# Minibinder substitutions against a DUF1820 protein

The target was a DUF1820 domain-containing protein from Gammaproteobacteria.

Target sequence: MNNTTLYKVIFINRAKVYEIYALDVFSSDIYGFIYVADLVFDQNQTIVIDPAEEKLRDEFENVNVLHLPMQSVIRIEEVKKKLSCKIRDIKKYENISVLPSIPRQSK

Starting binder: SLKQLIESQQAEYARLKAQYGRIVADAKAAKKPAAENVEILSKDHLEDMQEYIDALVEVYRRLNQ

This is the structural model for those sequences.
């Protein structure tokens, strides 16, 4: 599918970092939010089913669109190939340094 | 300073809570399909901010014990 853009979206939600893939990403008509839609699961290069990917597919099964607060988004990449979706907990100290609104000062 | 960072984050939390409240109320009044999703995700963001602030306060207390 040469004309379809694939986006990798990395965001924080409920003290977890999500890495998911979507076909539609743009500014929401609701100010301060990013529209993420047409989520993609189960299309990676490995044959082994990743338990994290299965869990994420189940989590988003009934979700048509995510309107993510802009400040929760770490990074959005246009990518050529889908890899495995990921989810991980934020460690207490990592929580301080990962949030998008955090100044990069330790004291 | 860490104290200044804590205070600025508490102020930003209060500001965003008020802003999100208005955004959600307006979206519901307009019956926008996005209203429920925005309400849930804005609440999640505020909860994450609260956890971040709590972590900073804990560090501050340990440094000033």

All structures and binding effects here, however plausible, were computed rather than measured.

## 1. Positions 16 and 44

Serine in place of the binder's Leu16, with tyrosine in place of Asp44, was predicted to diminish binding. On helix 2, Asp44 had hydrogen-bonded to target Asn13 and formed a salt bridge with target Arg14, while Leu16 on helix 1 had only grazed target Gln71. The variant could not be placed reliably. Losing the charge pair was a plausible cause, though this design did not separate the substitutions.

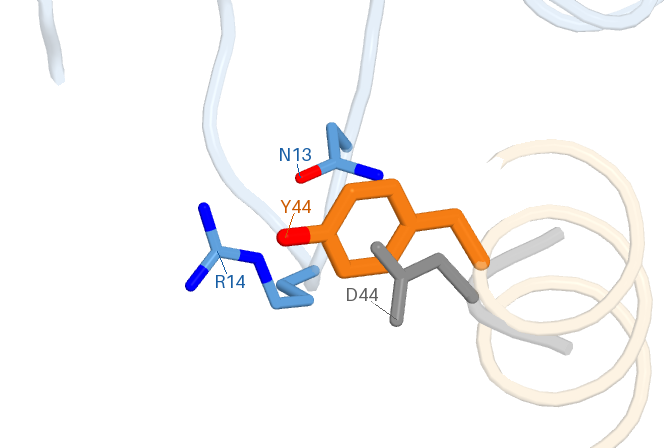
Tyrosine (orange) in place of Asp44 (gray), overlaid on the earlier pose beside target Asn13 and Arg14 (blue). Each close-up shows one of several predicted models, with close polar atoms joined by dashes; the text counts only contacts that most of the models share.

## 2. Positions 41 and 62

With threonine in place of Leu41 and lysine in place of Arg62, the design came out ahead of the start in the prediction and became the running best. Leu41 had rested against target His67, Leu68 and Pro69. Threonine, smaller and bearing a hydroxyl, gave up Leu68 but added a hydrogen bond to the His67 backbone. Binder Lys32 also gained contact with target Ile30. Neither residue at position 62 engaged the target steadily, making threonine the likelier, though unproven, contributor.

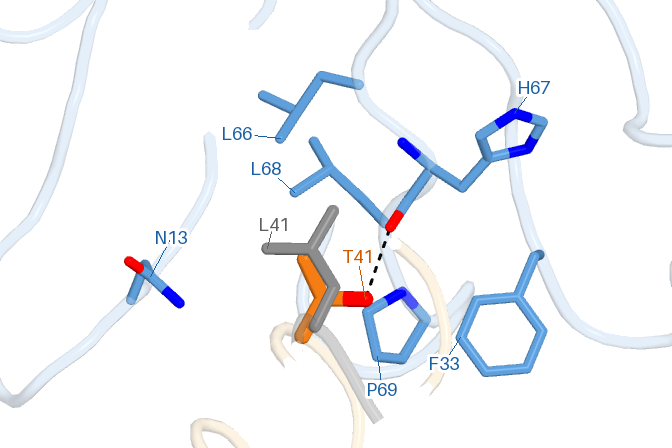
Threonine in place of Leu41, beside target His67, Leu68 and Pro69.

## 3. Position 19

Tryptophan in place of Gln19 left predicted binding about the same and was not kept. The large ring lay against target Tyr31, which glutamine had only brushed, and binder Ala34 reached target Ile30. However, binder Ile23 lost contact with target Phe33, so gains and losses may have cancelled.

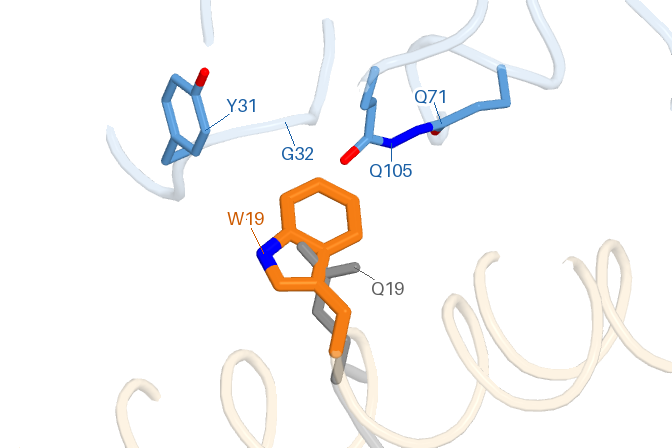
Tryptophan in place of Gln19, near target Tyr31 and Gln71.

## 4. Positions 37 and 58

A design with arginine in place of both Asn37 and Glu58 was predicted to bind more weakly than the running best. Asn37 had touched target His67 and hydrogen-bonded to its backbone, and Glu58 had formed a salt bridge with target Lys92. No dependable pose emerged. Arginine may have been too long for the first role and repelled in the second.

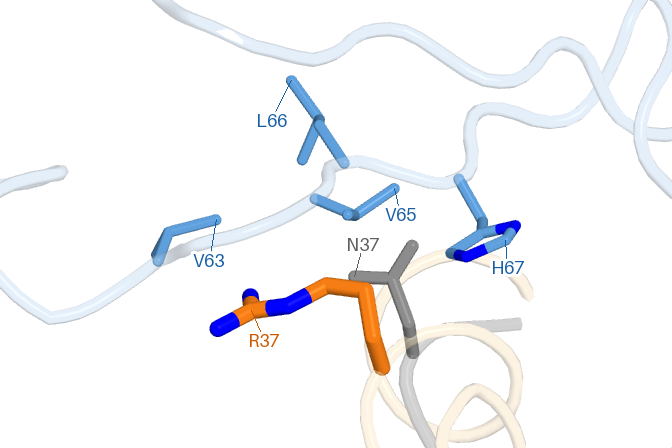
Arginine in place of Asn37, near target Val65, Leu66 and His67.

## 5. Position 44

Lysine in place of Asp44 came out far behind in the prediction. The substitution removed the carboxylate that had engaged target Asn13 and Arg14, and the binder's placement became uncertain. A positive charge beside Arg14 probably turned attraction into repulsion.

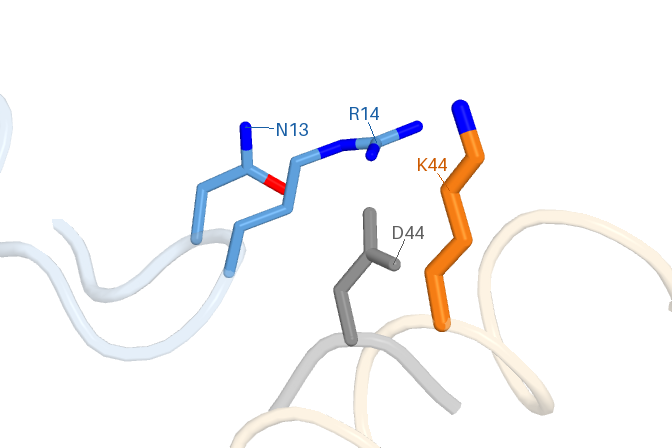
Lysine in place of Asp44, with target Asn13 and Arg14.

## 6. Position 48

Lysine in place of Asp48 was predicted to diminish binding sharply. One helical turn beyond Asp44, this aspartate had hydrogen-bonded to the backbone of target Arg14 and Ala15. The variant gave no trustworthy pose, but lysine cannot accept hydrogen bonds from backbone amides as a carboxylate can, and its charge probably suited this loop poorly.

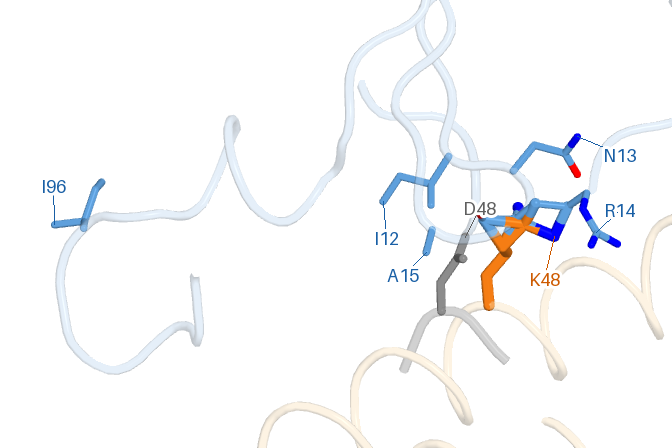
Lysine in place of Asp48, near target Asn13, Arg14 and Ala15.

## 7. Position 44

Tyrosine in place of Asp44, this time alone, was predicted to bind more weakly than the running best. The ring leaned on target Arg14, but the salt bridge and the hydrogen bond to target Asn13 were gone. Contact with the arginine apparently could not make up for those polar interactions.

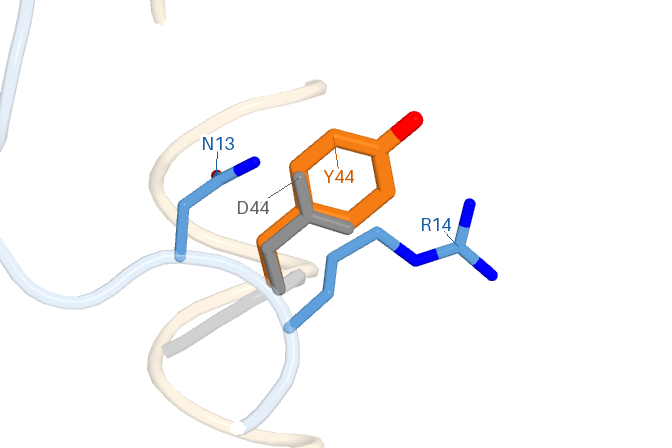
Tyrosine in place of Asp44, with target Asn13 and Arg14.

## 8. Position 44

Tryptophan in place of Asp44 also came out behind in the prediction. It touched both target Asn13 and Arg14 but restored neither polar interaction. Both neutral aromatics cost less than lysine had, suggesting that charge mattered more here than surface coverage.

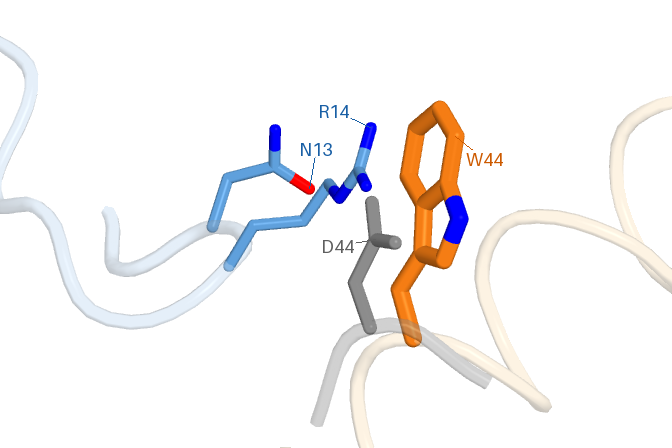
Tryptophan in place of Asp44, with target Asn13 and Arg14.

## 9. Positions 12 and 49

Methionine in place of Glu12 and glutamate in place of Met49 were together predicted to diminish binding. Glu12 had skimmed target Ile102 and Pro103, whereas Met49 and both new residues had no consistent target contact. Binder Lys32 also let go of target Ile30. These small changes did not clearly explain the result.

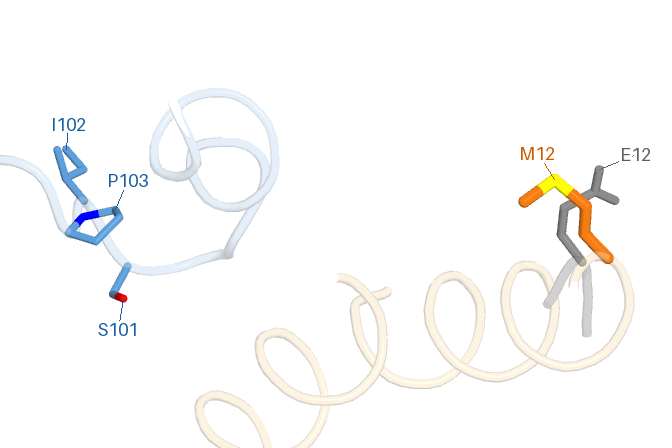
Methionine in place of Glu12, near target Ser101, Ile102 and Pro103.

## 10. Position 27

Leucine in place of Ala27 was predicted to boost binding, and it joined Thr41 and Lys62 in the running best. From helix 1, alanine had scarcely reached target Ile30, while the longer leucine settled against it. This hydrophobic contact seemingly outweighed the ones lost in this model: binder Lys32 and Val38 with Ile30, and binder Ile23 with target Phe33.

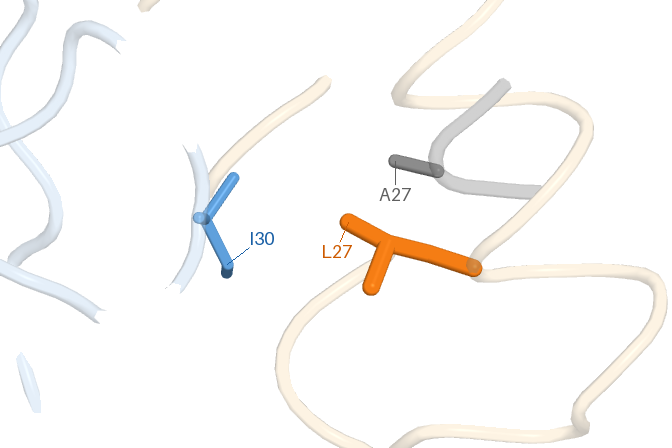
Leucine in place of Ala27, beside target Ile30.

## 11. Positions 45 and 51

With tyrosine in place of His45 and leucine in place of Glu51, the binder was predicted to bind more tightly, and both were carried forward. Tyrosine kept histidine's contacts with target Pro69 and Gln71 and extended to Ser72. Binder Tyr20 gained a hydrogen bond to Gln71, while binder Asn37 lost contact with target Leu66. Glu51 had lightly touched target Ala15 and Lys92, and leucine grazed only Ala15. The larger ring offered the readier explanation, but neither substitution was tried alone.

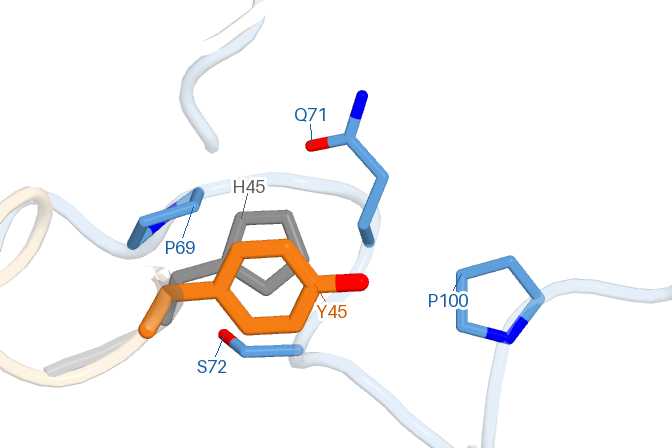
Tyrosine in place of His45, beside target Pro69, Gln71 and Ser72.

## 12. Positions 23 and 27

Leucine in place of Ile23, paired with valine in place of Leu27, came out far behind the running best in the prediction. The positions still met target Phe33 and Ile30, respectively, but the binder shifted. Its Ser42 lost Phe33, and its Tyr45 lost target Pro69. Side-chain shape on helix 1 may therefore have governed how helix 2 sat, though neither substitution could be singled out.

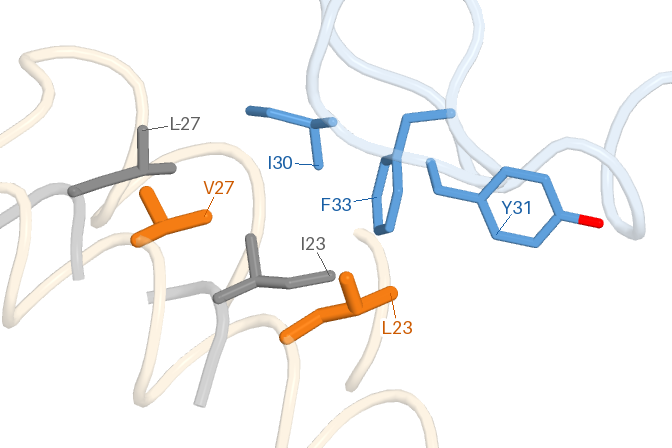
Leucine in place of Ile23 and valine in place of Leu27, near target Ile30, Tyr31 and Phe33.

## 13. Position 5

Predicted binding was essentially unchanged by phenylalanine in place of Leu5, so leucine stayed. Neither side chain made lasting contact with the target, consistent with a position outside the interface.

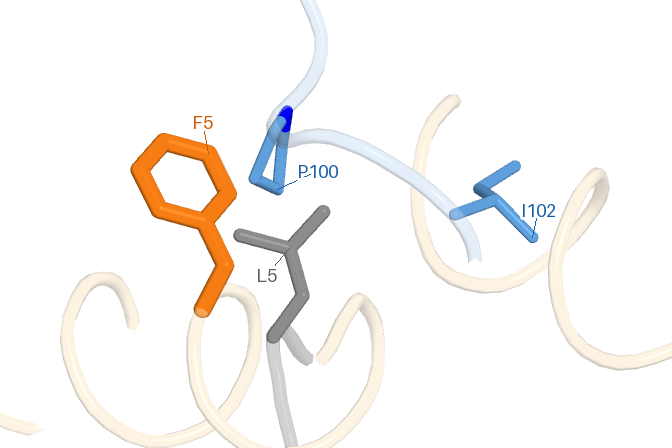
Phenylalanine in place of Leu5, with target Pro100 and Ile102.

## 14. Position 48

Leucine in place of Asp48 gave a design predicted to bind far more weakly, with no reliable placement. Leucine's side chain cannot make the hydrogen bonds that aspartate had made to the backbone of target Arg14 and Ala15. Since a neutral residue, like lysine, carried a large cost, losing those bonds was the likely common cause.

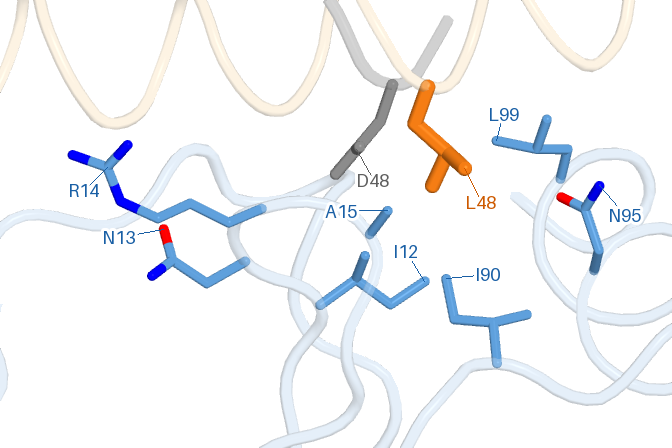
Leucine in place of Asp48, near target Asn13, Arg14 and Ala15.

## 15. Positions 5 and 45

Valine in place of Leu5 and phenylalanine in place of Tyr45 came out behind in the prediction. Position 5 still had no steady partner, phenylalanine retained the contacts with target Pro69, Gln71 and Ser72, and binder Asn37 regained target Leu66. The contacts thus left the decline unexplained. Tyrosine's hydroxyl may have suited its polar neighbours, but an effect of valine could not be excluded.

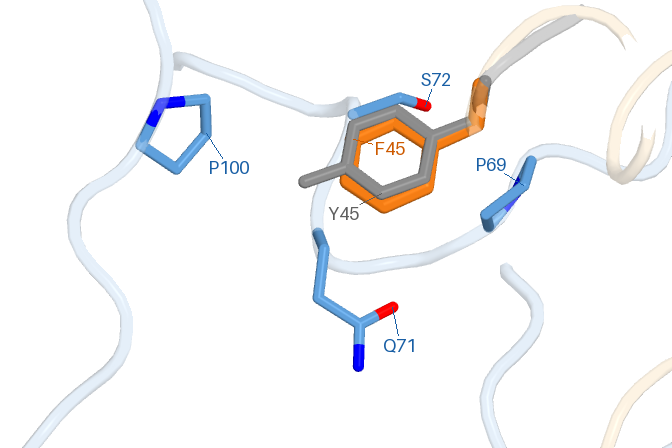
Phenylalanine in place of Tyr45, beside target Pro69, Gln71 and Ser72.

## 16. Positions 19 and 38

Methionine in place of Gln19, with asparagine in place of Val38, was predicted to diminish binding greatly. In the running best, Gln19 had rested on target Tyr31, and Val38 against target Phe33 and His67. The variant's pose was uncertain. Position 19 had earlier tolerated tryptophan, so suspicion fell, without proof, on putting a polar amide where valine had met two rings.

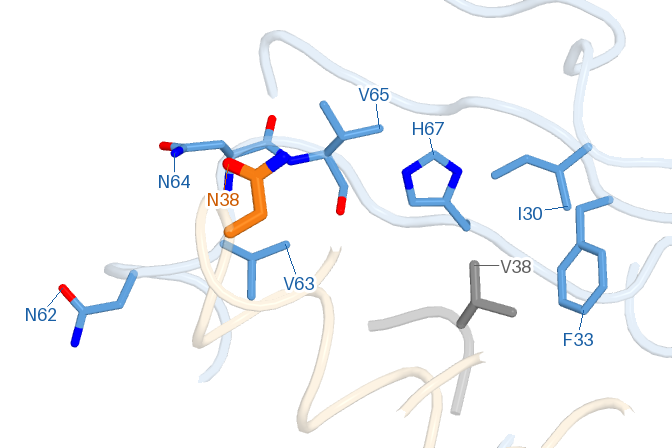
Asparagine in place of Val38, overlaid on the earlier pose near target Ile30, Phe33 and His67.

## What the predictions favored

Design 11 was the best overall, with a confidently modelled interface, and was predicted to bind far more tightly than the start. It carried the new residues Leu27, Thr41, Tyr45, Leu51 and Lys62.

Final binder: SLKQLIESQQAEYARLKAQYGRIVADLKAAKKPAAENVEITSKDYLEDMQLYIDALVEVYRKLNQ

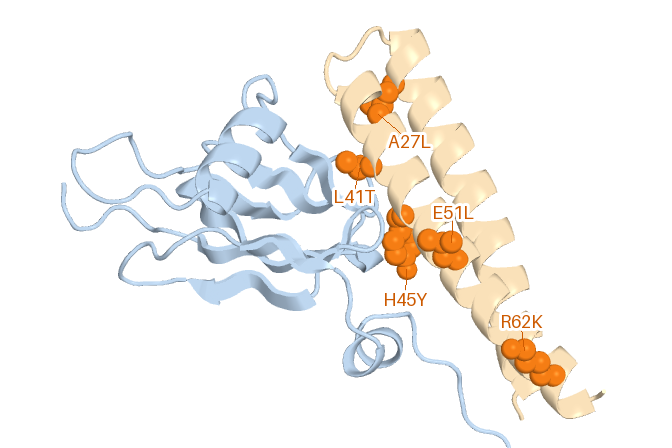
The final complex, with the target pale blue, the binder pale orange and side chains that differ from the start as orange spheres.

The predictions most clearly favored two aspartates on binder helix 2: Asp44 for target Asn13 and Arg14, and Asp48 for the backbone of the same loop. They also favored short hydrogen-bonding residues, Asn37 and Thr41, along the backbone of target His67, and Tyr45 over target Pro69, Gln71 and Ser72, although that evidence came from paired substitutions.

Around target Ile30 and Phe33, the preferred binder residues were hydrophobic: Leu27, supported by a single substitution, together with Ile23 and Val38. Binder Tyr20 against target Phe33 and Gln71, and Tyr52 against target Ile96 and Leu99, also formed part of the modelled interface but were never varied.

Extra bulk at binder positions 5 and 19 brought no predicted gain. The predictions argued against positive or hydrophobic replacements for either aspartate and, less certainly, against arginine at 37 and 58, a polar residue at 38, or reshaping 23 and 27 together.